Designing a nanobody against a TrfB-related DNA-binding protein

Our target is a TrfB-related DNA-binding protein from Enterobacterales. The site is a largely helical surface, where aromatic side chains sit among charged ones, bordered by loops from both ends of the chain.

Here is the target: MALPKVSLETWKSLESALKNMQPKTKEFVYDVVVNGKDVSQIAKEEGLSRQTIYEAVWKFATILEKSQREKLVPVYVWLPEDLAERVKKMAEPYQKKEEEN

And here is our starting binder, a nanobody: QVQLVETGGGLVQPGGSLRLSCTASGFPSSGYPMRWVRQAPGKGLEWLSGILSLGGLKTYADSVKGRFTISRDNAKNTLYLQMNSLQPDDTAVYFCAATDTFYKGESSDDGLYEYWGQGTQVTVSS

The two are predicted to dock like this:
């Protein structure tokens, strides 16, 4: 089963991004993505459908990706001009316009 | 702005295969996380599979793992679902959805916003 796996450190780094997730939901999502617990087992223990658990884990995965998109690192490399232009286009969504923010 | 259009549905015999496509417009070049969801007659929505923006992580519900394959072609802004070994209980309307991971709205709904397609009908019957 190809569910996301994260370290405890990564999980803790998402505390603010997960603040609106219900405590019970965070608990079973943690068991899946940090501890690797079986979804069927959690469904039995919590009295939930597997559907509910898969949806919560998917929501976690999208929150994780959004958090990663907000983390910016600079890159300083030499590239041929055409590759440098391609890199600039890839970076465009992450550039902050001075007067608009 | 963002629009998703599913195609490729139809009538297929049990044991058959079908490939669904979801063509997106209005996406950034880095893409959005996308997923497939279906709704069988008289039932609620069932999440099936998801794929992150760059295709690095793919997830599947147990009900379809091993039979369905999610993929994407970001150059074409298209999400795919290859469905093999189809059975009558796979009959449903299939939807694609995309999560706007650049959304900065003030929604209290976890800060996420999702776009949905209109769905495409898949019917598995002899």
């Amino acid at each position: 089963m190809a569910l996301p796996k994260v370290s405890l450190e990564t999980w803790k780094s998402l505390e603010s991004a997960l603040k609106n997730m219900q405590p019970k939901t965070k608990e079973f999502v943690y068991d899946v993505v940090v501890n690797g617990k079986d979804v069927s087992q959690i469904a039995k223990e919590e009295g939930l459908s597997r559907q509910t658990i898969y949806e919560a884990v998917w929501k976690f995965a999208t929150i994780l990706e959004k958090s990663q998109r907000e983390k910016l690192v600079p890159v300083y490399v030499w590239l041929p001009e055409d590759l440098a232009e391609r890199v600039k286009k890839m970076a465009e969504p992450y550039q902050k316009k001075e007067e608009e923010n | 702005q963002v629009q998703l259009v599913e195609t490729g549905g139809g009538l297929v015999q049990p044991g058959g295969s079908l490939r669904l496509s979801c063509t997106a417009s209005g996406f950034p070049s880095s893409g959005y996380p996308m997923r497939w969801v279906r709704q069988a007659p008289g039932k609620g929505l069932e999440w099936l599979s998801g794929i992150l923006s760059l295709g690095g992580l793919k997830t599947y519900a147990d009900s379809v793992k091993g039979r369905f394959t999610i993929s994407r072609d970001n150059a074409k802004n298209t999400l795919y679902l290859q469905m093999n070994s189809l059975q009558p209980d796979d009959t449903a309307v299939y939807f694609c959805a995309a999560t706007d991971t650049f959304y900065k709205g003030e929604s209290s709904d976890d800060g996420l916003y999702e776009y949905w397609g209109q769905g495409t009908q898949v019917t598995v019957s002899s």

Nothing here is measured by experiment; the structures and the effects on binding are all computed predictions. Residues are numbered sequentially along each chain, without an antibody numbering scheme.

At the start, the binder's P33, R35 and L52 gather around target W58. Binder S53 hydrogen-bonds to target E65 and R69, while CDR3 lies along target K59, T62, I63 and K66. The framework joins in, with W47 against target Q51 and E55, and D62 paired with target R50.

1. Consider L52->Y with Y103->Q, which is predicted to worsen binding greatly. In CDR2, L52 rests against target W58, A61 and E65, and in CDR3, Y103 has a backbone hydrogen bond to target K66. The variant cannot be placed reliably on the target. Tyrosine may be too large for leucine's space, though either mutation could be responsible.

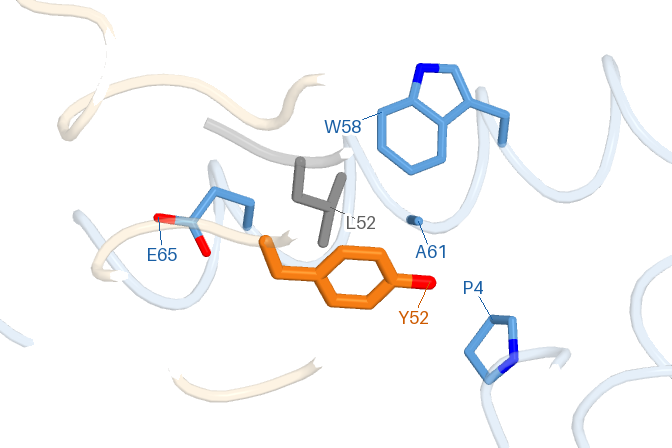
L52->Y beside target P4, W58, A61 and E65, with the old side chain gray, the new one orange and target residues blue. These views use one predicted model apiece and draw its polar contacts as dashes; the text goes by what most predictions agree on, which may be fewer bonds.

2. The variant with L52->F and Y103->W should, by prediction, bind far less tightly than the best design so far, still our starting one. The same contacts are at stake, and again no dependable arrangement emerges. Phenylalanine lacks tyrosine's hydroxyl, so that group alone cannot explain both losses.

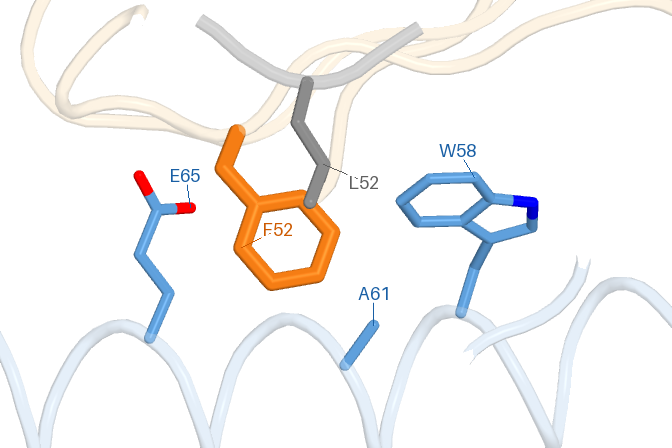
L52->F beside target W58, A61 and E65.

3. P33->H with S53->Q, compared with the best design so far, produces much looser predicted binding. P33, in CDR1, sits against target W58, T62 and E65, and S53 bonds to target E65 and R69. The new contacts are uncertain, but both replacements are larger and may crowd this helix.

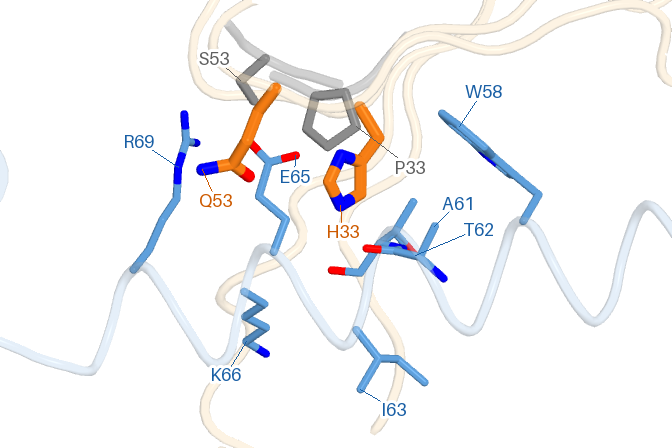
P33->H and S53->Q, overlaid on the earlier pose, near target W58, T62, E65 and R69.

4. With R35->E, the binder is predicted to rank below the best design so far. This CDR1 arginine lies against target W58, while the glutamate variant has no clear placement. An aromatic face generally welcomes arginine's flat, positive group, and a carboxylate is probably a poor substitute.

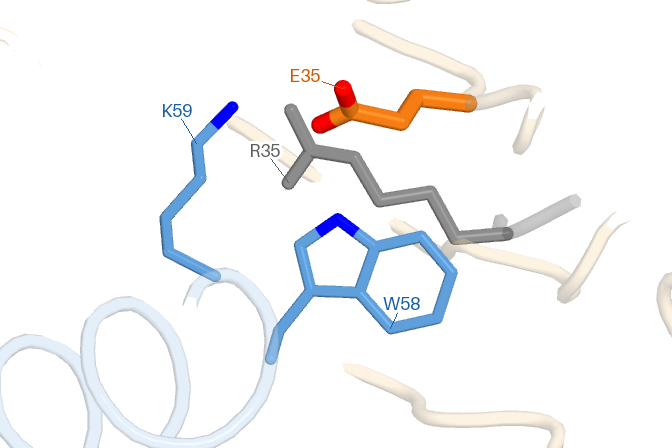
R35->E beside target W58 and K59.

5. If we introduce R35->S, what we see is far looser predicted binding. Serine is probably too short to cover target W58 as arginine does, and the modelled complex becomes unreliable. Since a neutral residue also loses, charge reversal cannot be the whole story.

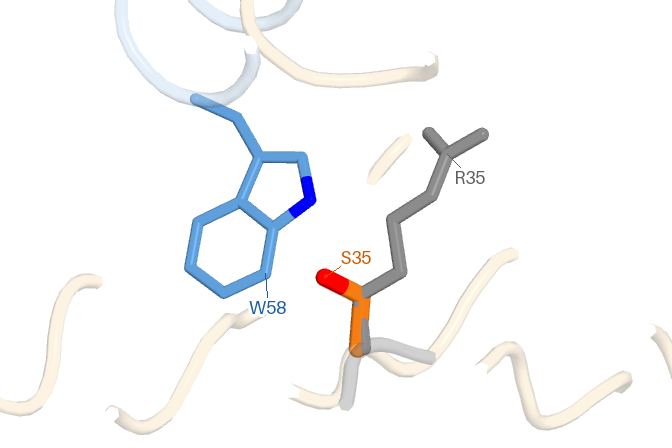
R35->S, overlaid on the earlier pose, near target W58.

6. Consider L52->I with S53->Y, which is expected to weaken binding sharply. Isoleucine branches closer to the backbone beside target W58, and tyrosine puts a ring where a small hydroxyl reaches target E65 and R69. Either could spoil the fit, and we have no trustworthy structure to consult.

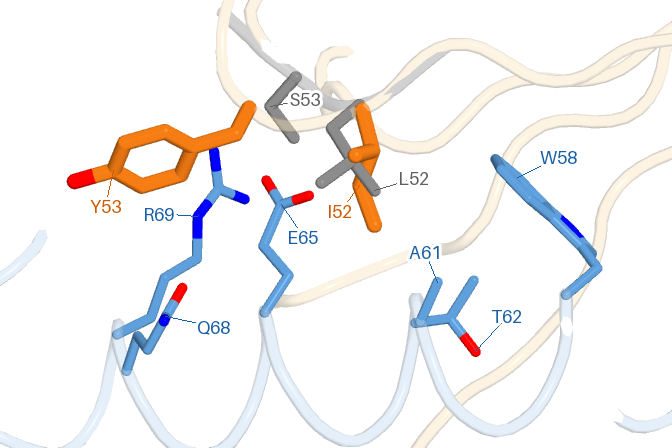
L52->I and S53->Y, overlaid on the earlier pose, near target W58, A61, E65 and R69.

7. The variant with S53->D and L57->V is predicted to bind much less tightly than the best design so far. Its position is unresolved. Aspartate might repel target E65, serine's hydrogen-bond partner, while valine shortens the CDR2 side chain that meets target P4.

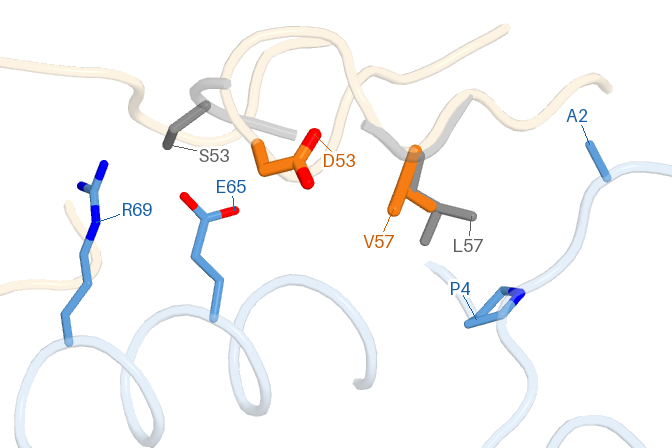
S53->D and L57->V, overlaid on the earlier pose, near target A2, P4, E65 and R69.

8. I51->M with S107->D, compared with the best design so far, produces tighter predicted binding. CDR2 position 51 only grazes target W58 before and after, and CDR3 position 107 has no lasting contact either way. Elsewhere, binder R35 gains a salt bridge to target E55. The benefit may be indirect, and we cannot credit either mutation alone. We carry both forward.

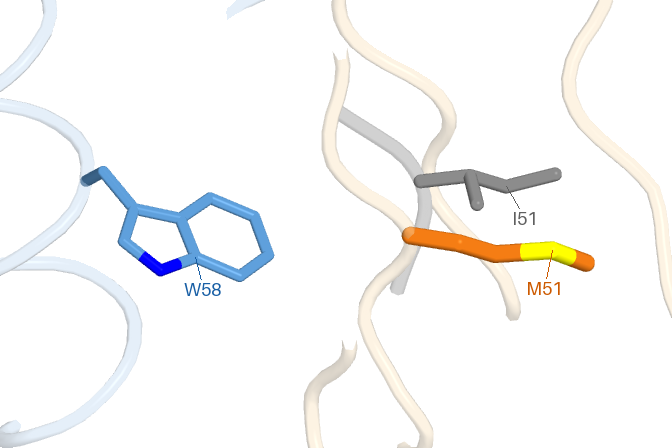
I51->M beside target W58.

9. With L52->I and L57->V, the binder is expected to rank far below the new best design so far. L52 contacts target W58 and A61, and L57 contacts target A2, L3 and P4. The variant finds no convincing arrangement, which suggests that shape matters here even when both residues stay hydrophobic.

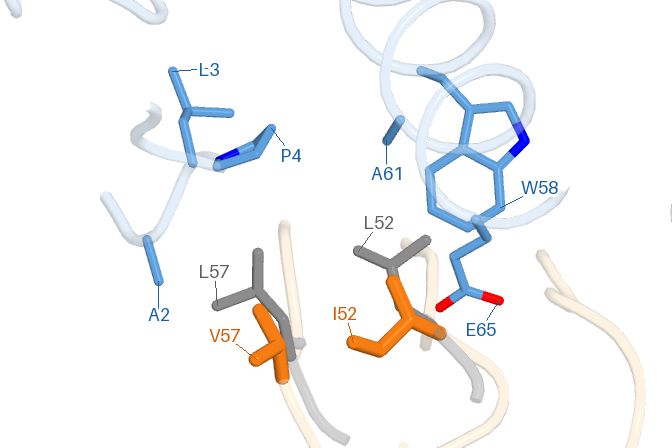
L52->I and L57->V, overlaid on the earlier pose, near target A2, L3, P4, W58 and A61.

10. If we introduce L52->V and L54->N, we see much looser computed binding. L54, in CDR2, lies against target E65, Q68 and Y94, with a backbone hydrogen bond to E65. We cannot read the new contacts reliably, but polar asparagine there and a shorter valine beside target W58 plausibly both give up nonpolar packing.

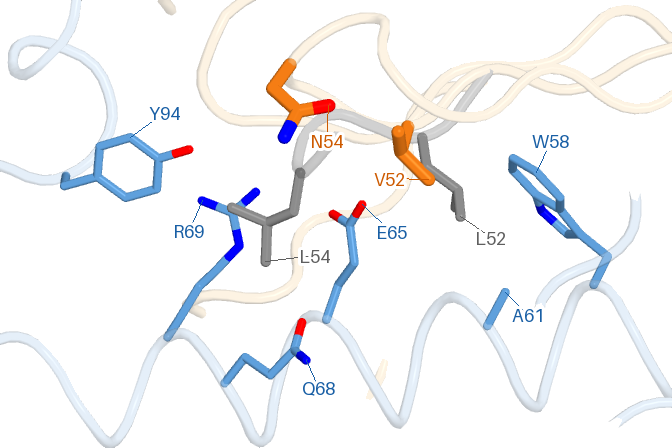
L52->V and L54->N, overlaid on the earlier pose, near target W58, E65, Q68 and Y94.

11. Consider L54->I with T99->I, which is predicted to worsen binding greatly. I54 keeps target E65 and Y94 but loses Q68, and binder T59 leaves target L3. CDR3 position 99 still touches target T62, now with more bulk and no hydroxyl. These modest contact changes do not explain so large a drop.

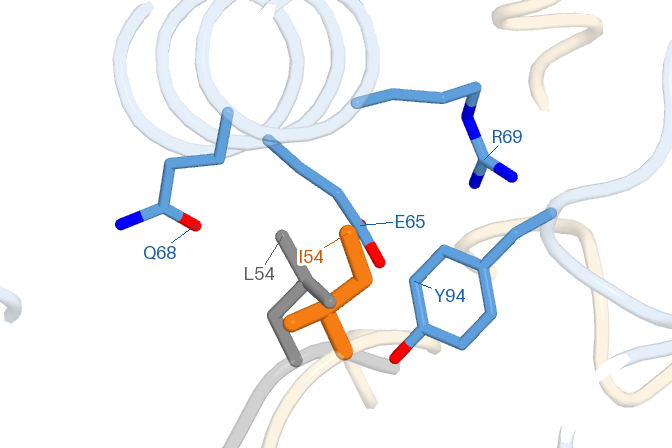
L54->I beside target E65, Q68, R69 and Y94.

12. The R35->S variant, now on our updated design, should by prediction bind far less tightly than the best design so far. Arginine here both covers target W58 and forms a salt bridge with target E55. Serine lacks the reach and charge for that, which probably explains why the placement again becomes uncertain.

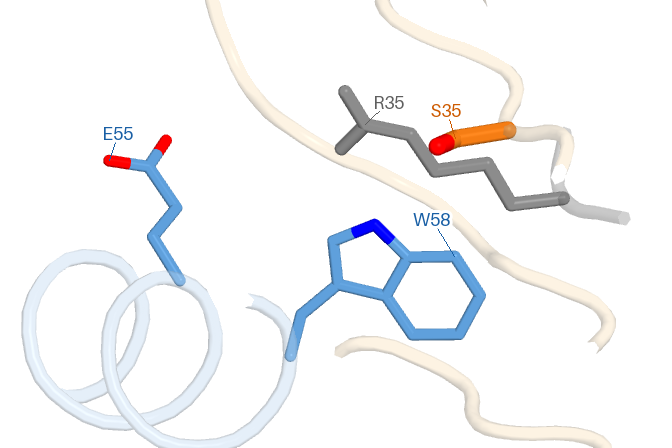
R35->S beside target E55 and W58.

13. F102->W with D110->E, compared with the best design so far, produces roughly equivalent predicted binding. In CDR3, the larger ring keeps target R69 and adds Y94, Q95 and K96. Glutamate preserves the salt bridge to target K59, while its packing shifts from K59 to N20. Broader contact brings no clear gain, so we keep neither mutation.

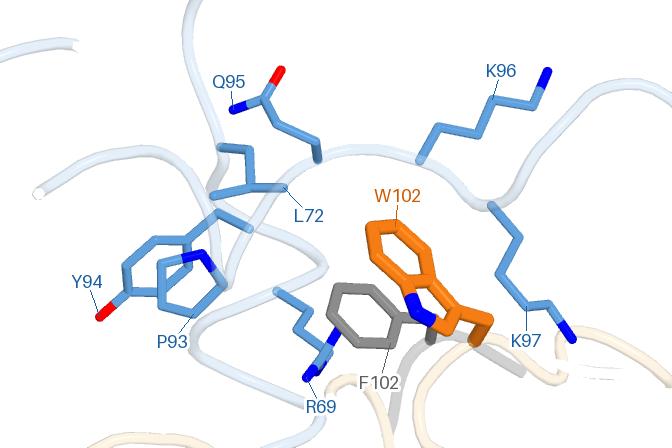
F102->W beside target R69, Y94, Q95 and K96.

14. With G31->S and L54->I, the binder is predicted to rank above the best design so far. In CDR1, serine retains glycine's backbone hydrogen bond to target R69 and adds bonds to the backbone of target E92 and Q95, possibly steadying that region. I54 keeps leucine's contacts and adds target R69. Binder P28, T101 and F102 pick up target E98, T62 and Q95, respectively, while binder P33 loses target E65. We keep both mutations. Notice that L54->I also appears in the losing pair of step 11, so its companion seems to matter.

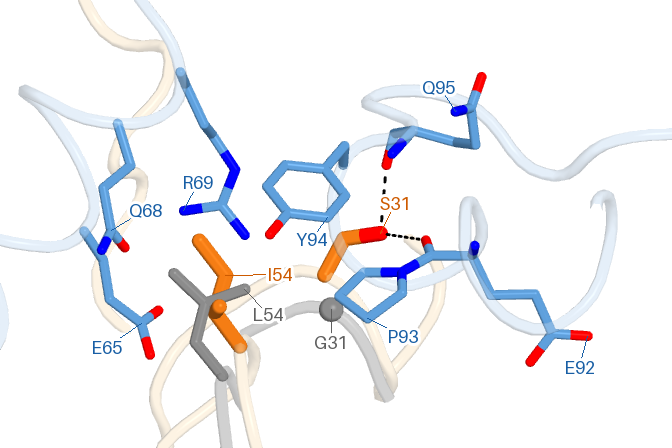
G31->S and L54->I beside target E65, R69, E92, Y94 and Q95.

15. If we introduce T101->L, what we see is about steady predicted binding. This CDR3 threonine touches target T62 and K66 and hydrogen-bonds to R69. Leucine trades that bond for packing against target E65 and R69 and a backbone bond to K66, while binder P28 loses target E98. Gains and losses may cancel, and threonine stays.

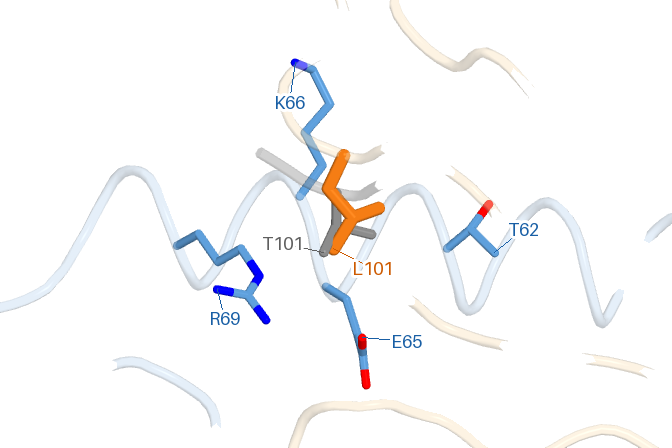
T101->L beside target T62, E65, K66 and R69.

16. Consider P33->N with L52->I, which is computed to weaken binding severely. Asparagine keeps target W58 and swaps proline's packing against T62 for hydrogen bonds to T62 and E65. Position 52 loses target E65, and binder P28, L57 and T59 lose target E98, L3 and A2, respectively. New hydrogen bonds must compete with water, and apparently do not repay the lost fit.

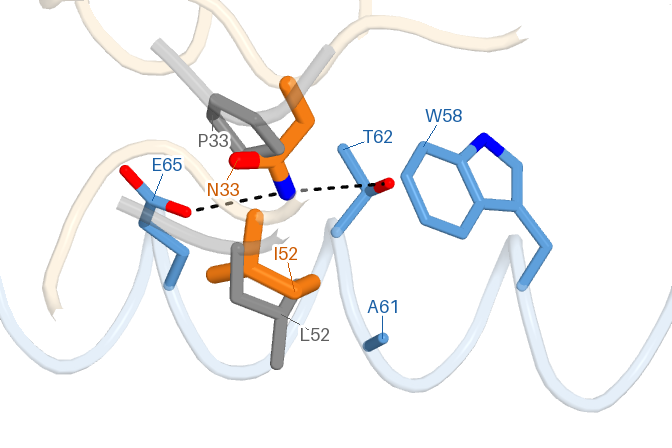
P33->N and L52->I beside target W58, A61, T62 and E65.

17. The variant with G50->I and K58->F is expected to bind far less tightly than the best design so far. In CDR2, binder position 58 merely brushes the target's N-terminus either way. I50 presses against target W58, which glycine hardly reaches, but binder P33 loses W58 and binder R35 loses its bridge to target E55. Packing against target Q51 passes from binder E46 to W47. The added bulk may displace more useful contacts.

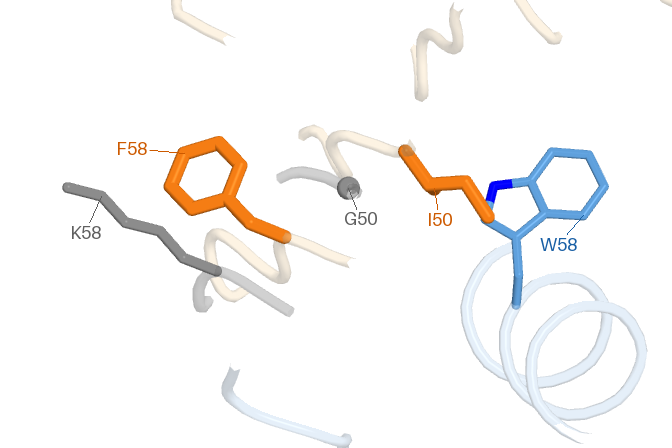
Binder G50->I and K58->F, with target W58.

18. L57->I, compared with the best design so far, produces tighter predicted binding. Leucine touches target A2, L3 and P4, whereas isoleucine touches only P4. Binder P28 and T59 also lose target E98 and A2, respectively. The contacts do not explain this gain, but it belongs to a single mutation, and we keep it.

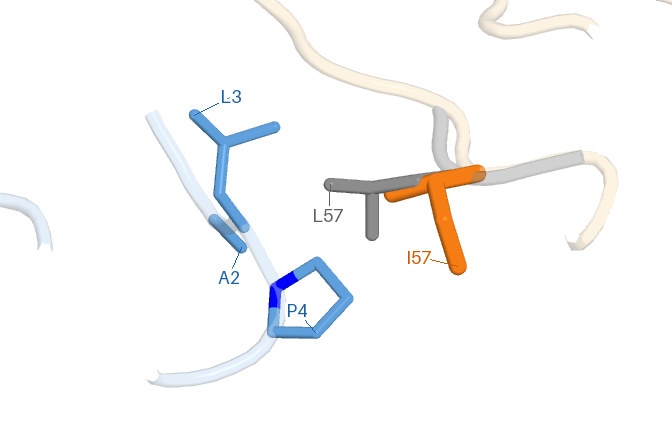
L57->I beside target A2, L3 and P4.

The overall best design carries G31->S, I51->M, L54->I, L57->I and S107->D. It is predicted to bind far better than the start, with a confidently modelled interface.

Here is its sequence: QVQLVETGGGLVQPGGSLRLSCTASGFPSSSYPMRWVRQAPGKGLEWLSGMLSIGGIKTYADSVKGRFTISRDNAKNTLYLQMNSLQPDDTAVYFCAATDTFYKGEDSDDGLYEYWGQGTQVTVSS

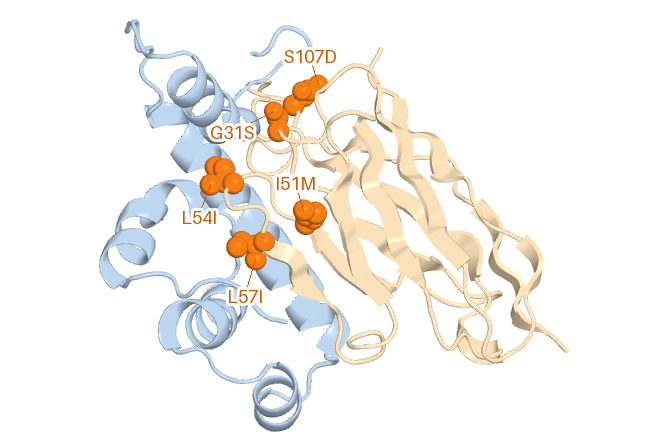
The whole final complex, with the target pale blue, the binder pale orange and side chains that differ from the start as orange spheres.

So what does this target want? Around target W58, the predictions favor a compact P33, a leucine at 52, and a long, positive R35 that also reaches target E55. Along target E65 and R69, they favor the small hydroxyl of S53, with S31 and hydrophobic I54 as a pair. They prefer isoleucine at binder position 57, against target P4, and M51 with D107, despite little direct contact. Acidic binder residues D62 and D110 meet target R50 and K59, and framework W47 supplies aromatic packing, though positions 47 and 62 go untested.

The predictions argue most directly against replacing binder R35 with something short or acidic. From paired mutations only, they also discourage rings or beta-branching at binder position 52, larger or acidic residues at 53, larger polar residues at 33, and added bulk at 50 or 99. Enlarging 101 or 102 adds contact without clear benefit. Overall, they favor preserving the close fit around target W58 and E65 over simply touching more of the target.